# Shaping a minibinder for a CopG-family protein

A phenylalanine on the last helix of a bacterial CopG-family ribbon-helix-helix protein, our target, presents its ring to a 72-residue minibinder. The binder wraps around the target's helices and pairs with its strand. All structures and binding effects here are inferred by computation, not observed.

Target sequence: MTRSTKAERAQQLNAARGLLQRHVALPEAVQRLSREFDLSERQAYRYLEEASQLDRPVEVTEPTVPITLKLPPSTVERLRKYARSSGLTIGAIVTGALNAFLGALKKHG

Starting binder: HNEEYLEELTLELPKEKIEQLSEEEFEAFPELIQVFLEKAEGKSPDNFEEDAELYADETVERYMKRKAAENQ

Backbone model:
Amino acid sequence: MTRSTKAERAQQLNAARGLLQRHVALPEAVQRLSREFDLSERQAYRYLEEASQLDRPVEVTEPTVPITLKLPPSTVERLRKYARSSGLTIGAIVTGALNAFLGALKKHG
Amino acid sequence: HNEEYLEELTLELPKEKIEQLSEEEFEAFPELIQVFLEKAEGKSPDNFEEDAELYADETVERYMKRKAAENQ
């Protein structure tokens, strides 16, 4: 089973939330969500249930590109260790760091 | 012949965010990664996003000071 990316999950949850806000009946909402995102009916239902608990839309992640970073070997080793202990992918860790870096640059710029 | 050996790590990163970085800022971004990993050692990863934000302010201050000194 392939795990959804953060962007795919956010899009699916926002679509589910939109169906609930428009008061689409649950059987029809499940069918629409399943067809749109190629989900099983059980997964579509789970997204609708999760979306019903949201107060706000989930932010959709931007498209990505391959970027090569040059890091000291000790830093790469620590990054791999942190990924293993956290359950996060290395890409997710670095993306989170990138978001924080940009935010800090804007505050200090 | 250089004393610093660097590993290359290719990752899928958000395009528009990478494009917001200047060349100098992009070269400094690995420093944030290093600072975060040093400070996060032994800490719960459940607070990853909050910890990243906390350490980013410190890292940017160091980067700005170093950049000013290097560019004299």

Each step makes substitutions in the reference, the best binder so far, which changes only when a variant outranks it.

## 1. Strand and first helix

Problem: Binder L11 packs against target I90 and V94, E12 hydrogen-bonds to target T64, and K15 and E16 adjoin target P63 and E62. Should L11M, E12S, K15H and E16N keep, gain or lose binding?

Solution: They likely keep it. M11 also reaches target L69, while S12 gives up its hydrogen bond. Backbone pairing survives, which may explain the tolerance.

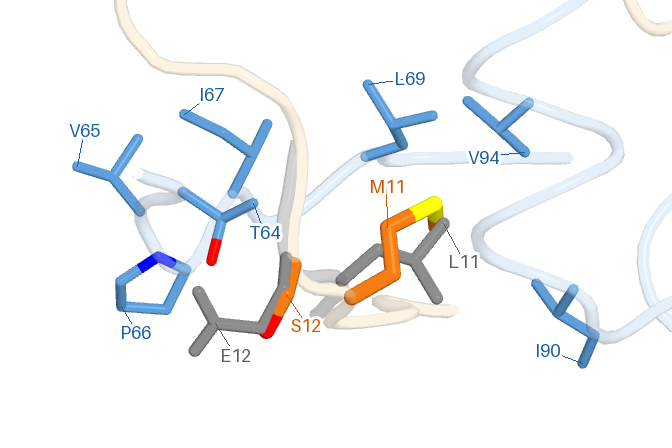
L11M and E12S near target T64, I67 and V94, with old side chains gray, new ones orange and target residues blue. The close-ups each come from a single predicted structure, whose polar contacts are dashed; the text goes by what most predictions agree on, which may be fewer bonds.

## 2. An aromatic ring

Problem: Binder F29 lies among target L69, V94, A97, L98 and F101, and E61 touches target H108. How do F29Q and E61D change binding?

Solution: They leave predicted binding about level. Q29 only grazes the patch and D61 disengages. New contacts elsewhere, including a salt bridge from binder E41 to target R78, may compensate.

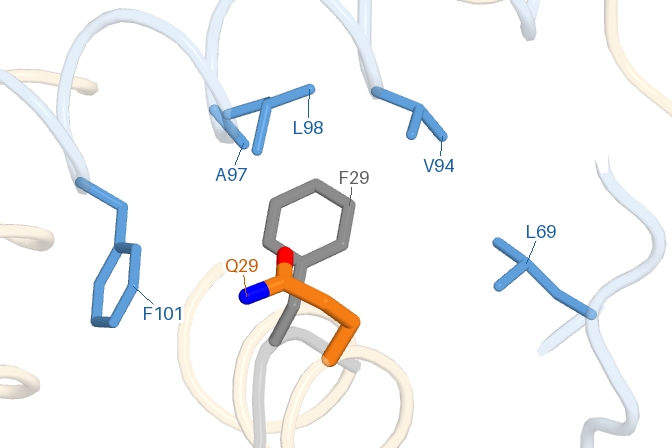
F29Q beside target L69, V94 and F101.

## 3. Both ends of the site

Problem: Binder Y5, E12 and I18 meet target P73, T64 and I67, respectively; F48 covers target Y82, L88, I93 and G96. How does binding shift, if at all, with Y5L, E12T, I18L and F48M?

Solution: The prediction shifts downward. L18 keeps its partners, but L5 and T12 lose contact and M48 retains only target L88. Losing the broad ring is a plausible cause.

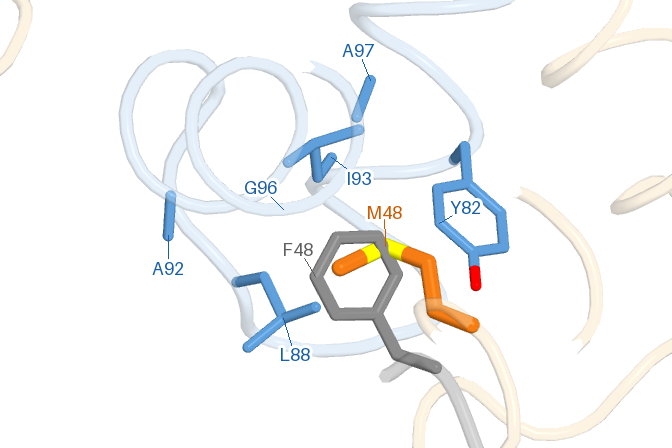
F48M near target Y82, L88 and I93.

## 4. The second helix

Problem: Binder E12 bonds to target T64, E25 touches target L105, and F29 and L32 share target A97 and F101. Could E12K, E25I, F29H and L32E boost binding?

Solution: No, predicted binding falls sharply, and the binder cannot be placed reliably. Since glutamine is tolerated at 29, a charge at 32, facing a greasy surface, is a suspect.

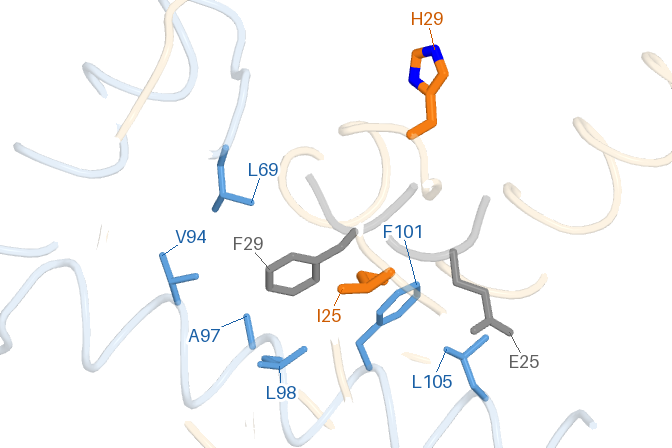
F29H and E25I, overlaid on the reference pose, near target F101 and L105.

## 5. Strand, loop and third helix

Problem: Binder L11 and E12 lie along the target strand, L21 covers target L98, F101 and L102, and A56 meets target A100. Do L11M, E12S, L21E and A56L strengthen or weaken the complex?

Solution: They weaken the modelled complex. E21 keeps only target L98, and L56 moves to target A97. Step 1 tolerates the strand substitutions, suggesting that charge at 21 or bulk at 56 is responsible.

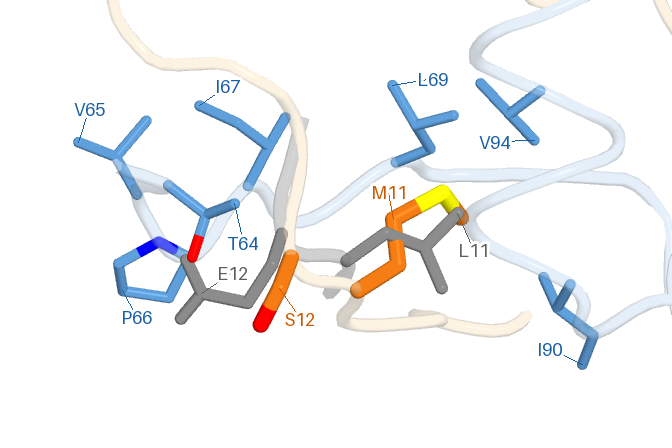
L11M and E12S near target T64, I90 and V94.

## 6. The chain ends

Problem: Binder E4 has no lasting contact, Y5 touches target P73, E61 touches target H108, and binder M64 grazes target L105. Should E4F, Y5E, E61K and M64L keep, gain or lose binding?

Solution: They likely gain it, and this variant becomes the reference. F4 stays free and E5 loosens, but binder K61, L64 and D57 gather around target H108. That cluster may help, though no substitution is isolated.

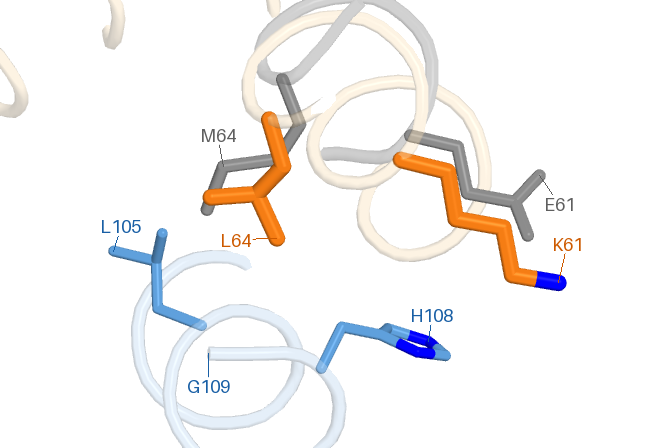
M64L and E61K near target L105 and H108.

## 7. Helix packing

Problem: Binder F36 and F48 flank target Y82, while A28 grazes target F101 and V60 packs against it. How do A28Y, F36L, F48V and V60E change binding?

Solution: They erode predicted binding. Y28 adds little, L36 leaves target Y82, V48 scarcely reaches it, and E60 leaves target F101. Reduced nonpolar coverage is the likely cost.

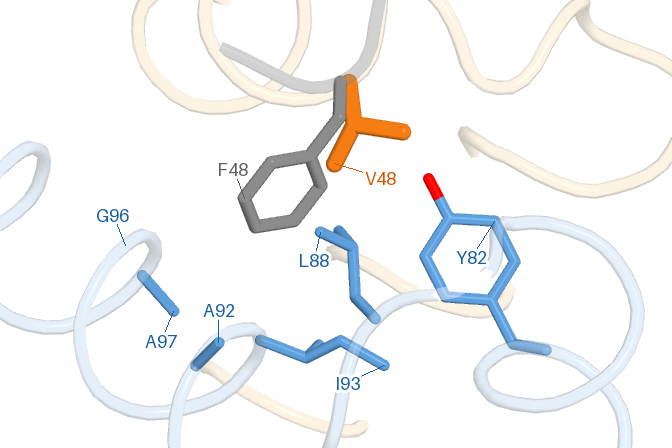
F48V near target Y82, I93 and G96.

## 8. Along the strand

Problem: Binder L9 pairs its backbone with target L69, and P14 touches target E62 and T95. How does binding shift with L9P and P14F?

Solution: The prediction drops steeply. The pose moves, P9 disengages, and F14 settles against target I67, L69, V94 and L98. Proline lacks the amide hydrogen used in strand pairing, which probably disrupts the sheet.

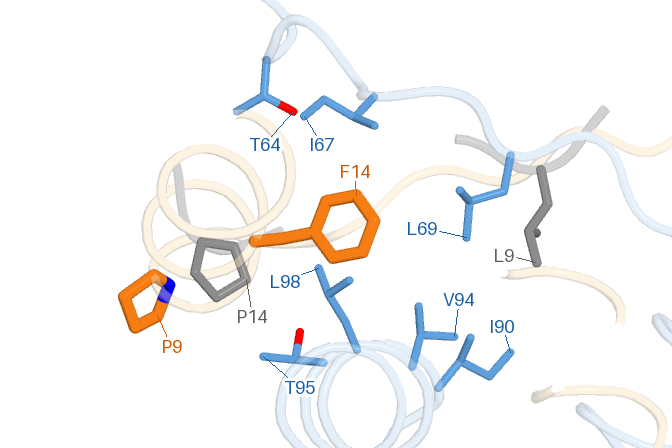
P14F and L9P near target I67, L69 and V94.

## 9. Two charged positions

Problem: Binder E7 pairs with target L71 and forms a salt bridge to target R80; K61 touches target H108. Could E7M and K61R boost binding?

Solution: No, binding likely stays level. R61 keeps its contact, and M7 keeps the backbone bond without the bridge, which seems dispensable.

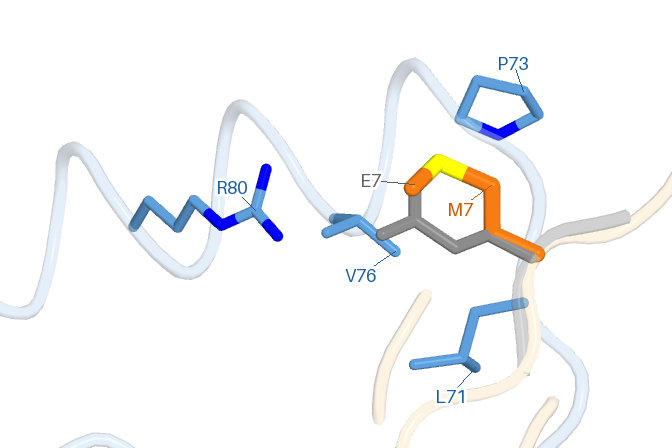
E7M near target L71 and R80.

## 10. The interface rim

Problem: Binder E24 has no lasting target contact, and A40 brushes target Y82. Do E24D and A40T strengthen or weaken the complex?

Solution: They greatly strengthen the modelled complex, giving a new reference. D24 remains free, T40 still only brushes the tyrosine, and binder I33 gains target L71. These contacts do not explain so large a gain.

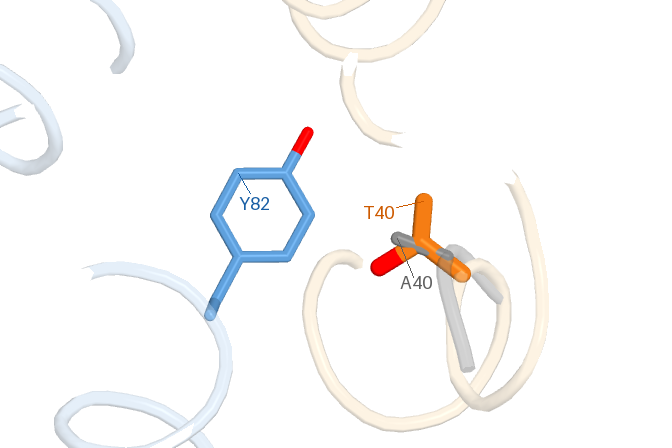
A40T beside target Y82.

## 11. Scattered positions

Problem: Binder L6 lies along target K70 to P72; binder Q20, F36 and L64 meet target L102, Y82 and H108, respectively. Should L6Y, Q20H, F36M and L64Q keep, gain or lose binding?

Solution: They likely lose much of it. Y6 keeps its partners and Q64 adds a hydrogen bond, but H20 loosens and M36 trades target Y82 for A97. Lost packing may contribute.

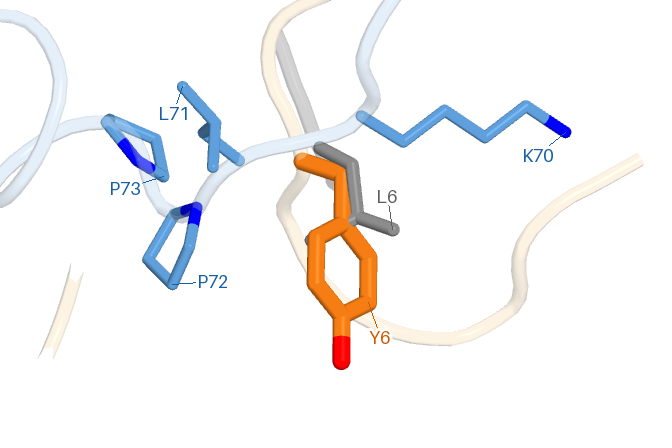
L6Y near target K70, L71 and P72.

## 12. Strand side chains

Problem: Binder L9 pairs with target L69, and E12 bonds to target T64. How do L9I and E12D change binding?

Solution: They leave predicted binding about the same. D12 loses the hydrogen bond, while I9 adds packing against target L71 and V76. Unlike proline, isoleucine preserves the pairing, probably the essential feature here.

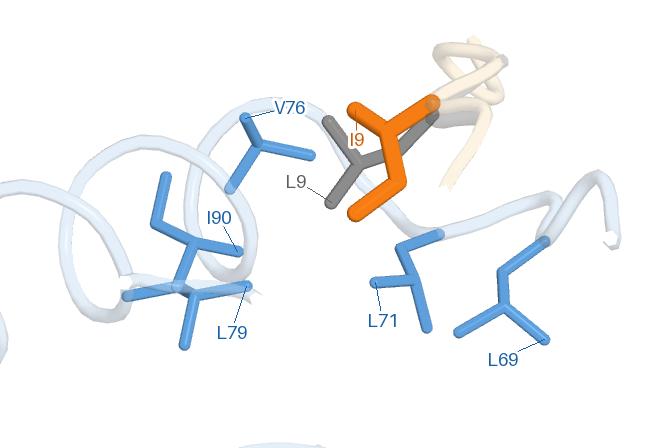
L9I near target L69, L71 and V76.

## 13. The third helix

Problem: Binder A52 skims target G96 and A100; V60 nestles among target F101, A104, L105 and H108. How does binding shift with A52K and V60P?

Solution: The prediction falls sharply. K52 approaches the like-charged target K107, and P60 loses target A104 and H108. Repulsion and a proline-distorted helix could both contribute.

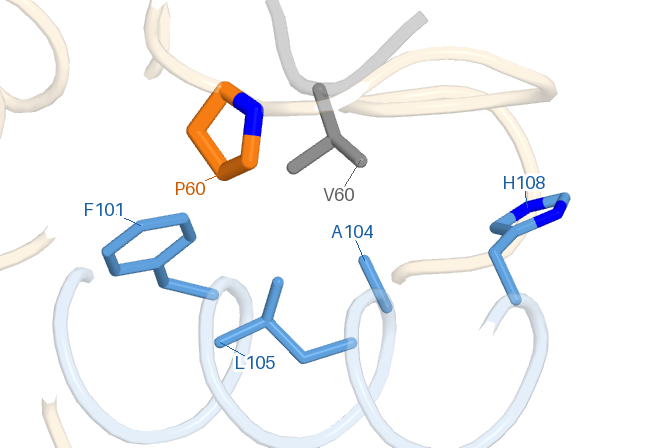
V60P near target F101, A104 and H108.

## 14. Within the second helix

Problem: Binder P30 grazes target L71, and L32 packs against target A97 and F101. Could P30E and L32F boost binding?

Solution: Yes, they likely do, and the variant becomes the reference. E30 hydrogen-bonds to the backbone of target K70, while F32 offers a larger surface to the same partners. Either may help.

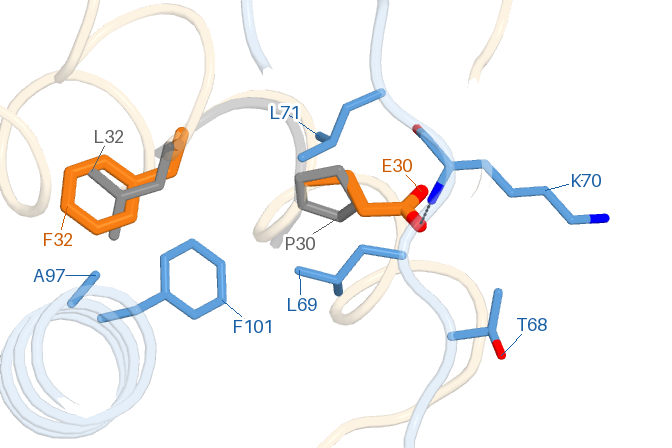
L32F and P30E near target K70, A97 and F101.

## 15. Revisiting 30 and 32

Problem: Binder T10 and E30 hydrogen-bond to target T68 and K70, while A28 and F32 touch target F101. Do T10E, A28V, E30V and F32L strengthen or weaken the complex?

Solution: They are predicted to do neither. Both hydrogen bonds disappear, but V28 and L32 maintain the packing. Neither glutamate at 30 nor a ring at 32 appears essential.

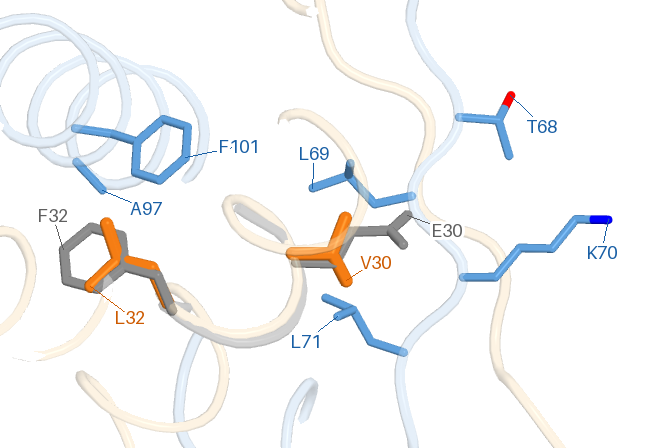
E30V and F32L near target K70, L71 and F101.

## 16. Acidic positions

Problem: Binder E7, E8 and E12 meet target R80, T68 and T64, respectively; D57 engages target K107 and H108. Should E7Q, E8D, E12F and D57N keep, gain or lose binding?

Solution: They likely keep it. Q7 and N57 lose salt bridges, D8 gains one to target K70, and F12 packs against target V65 and P66. These polar contacts seem exchangeable.

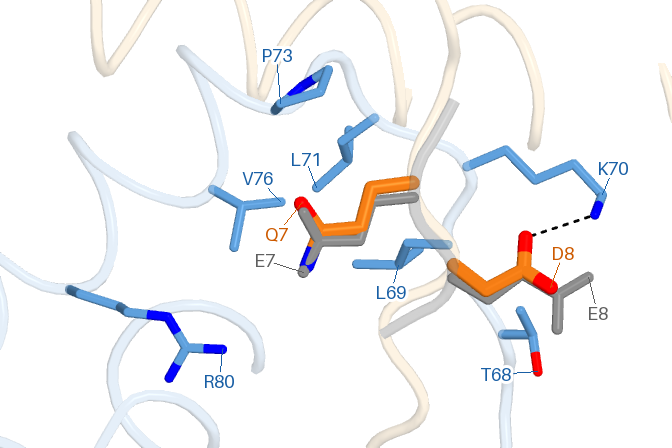
E7Q and E8D near target K70 and R80.

## 17. Facing the target helices

Problem: Binder K15 pairs with target P63, L21 touches target F101 and L102, F48 covers target Y82, I93 and G96, and A56 meets target A100. How do K15Q, L21F, F48M and A56R change binding?

Solution: They severely erode predicted binding. Q15 and R56 keep their partners and F21 gains some, but M48 retains only target Y82. This echoes steps 3 and 7, although crowding at 21 or 56 may contribute.

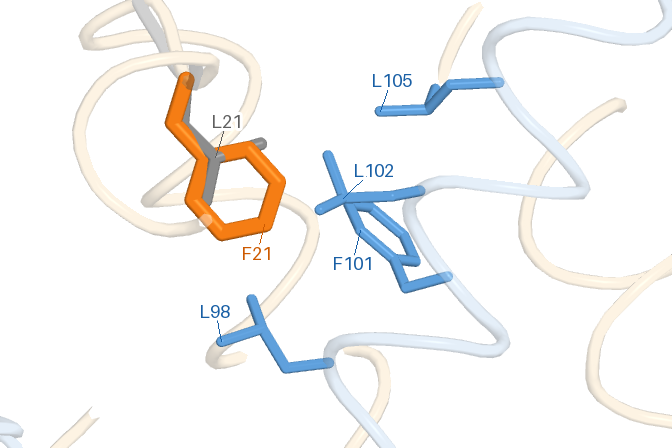
L21F near target L98, F101 and L105.

## 18. Strand polarity

Problem: Binder E7 forms a salt bridge to target R80, and T10 hydrogen-bonds to target T68. How does binding shift with E7V and T10R?

Solution: The prediction holds about level. Both interactions vanish, but V7 still pairs with target L71, again suggesting that the backbone matters more.

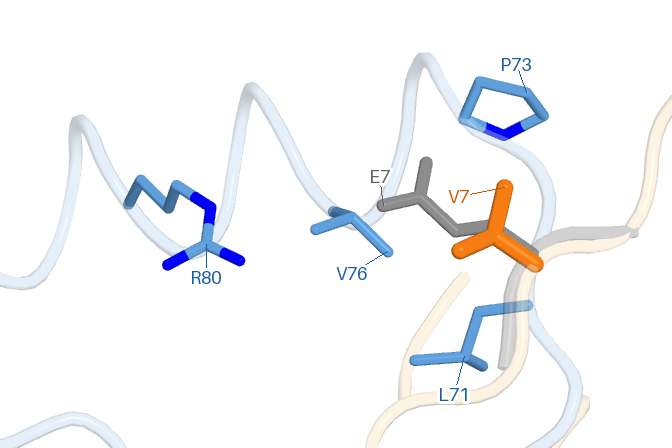
E7V near target L71, P73 and R80.

## 19. Loop and helices

Problem: Binder L6 and I33 touch target L71, K15 pairs with target P63, and A28 meets target F101. Could L6K, K15D, A28S and I33M boost binding?

Solution: No, binding likely stays level. M33 moves to target A97, and the others keep their partners, suggesting that these contacts tolerate polar side chains.

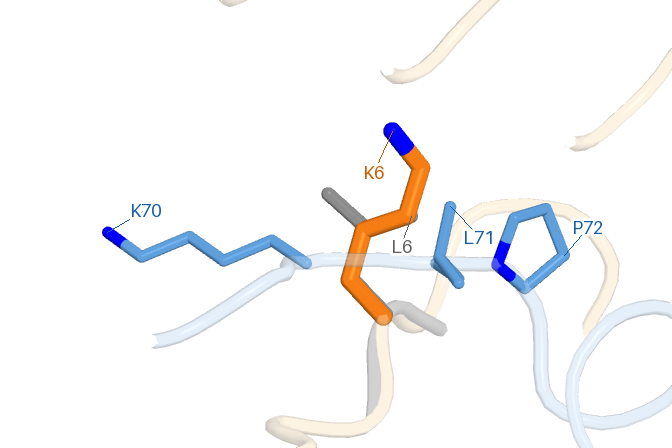
L6K near target K70, L71 and P72.

## What this target wants

The best design comes from step 14 and carries E4F, Y5E, E24D, P30E, L32F, A40T, E61K and M64L. It ranks far above the start, with a confidently predicted interface.

Final binder: HNEFELEELTLELPKEKIEQLSEDEFEAFEEFIQVFLEKTEGKSPDNFEEDAELYADETVKRYLKRKAAENQ

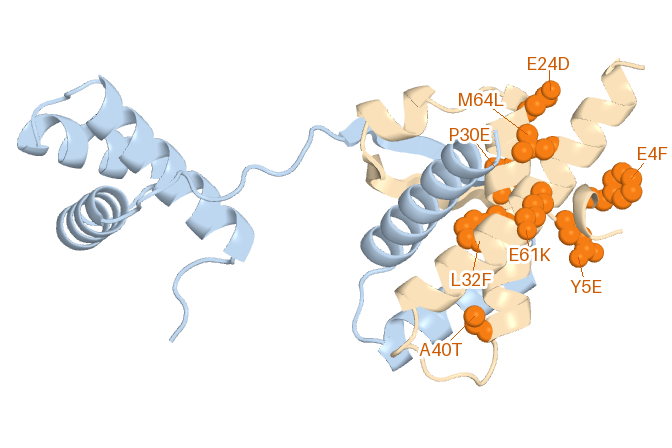
The final complex, with the target pale blue, the binder pale orange and side chains that differ from the start as orange spheres.

The predictions favor unbroken backbone pairing between binder positions 7 to 15 and the target's extended stretch from L71 to P63. Side chains at binder 7, 10, 12 and 15 can vary widely, while 9 and 11 suit aliphatic residues.

Against the target helices, they favor nonpolar packing: binder F36 and F48 beside target Y82, and binder L21, V60 and leucine or phenylalanine at 32 around target F101. Binder F29 has broad contacts but tolerates glutamine. The pair D24 and T40 is worth keeping, though its benefit is unexplained.

The predictions disfavor proline at binder 9 or 60, acidic residues at 21, 32 or 60, lysine at 52, bulk at 56, and loss of the ring at 36 or 48. Each warning comes from combined substitutions, so individual blame remains an inference.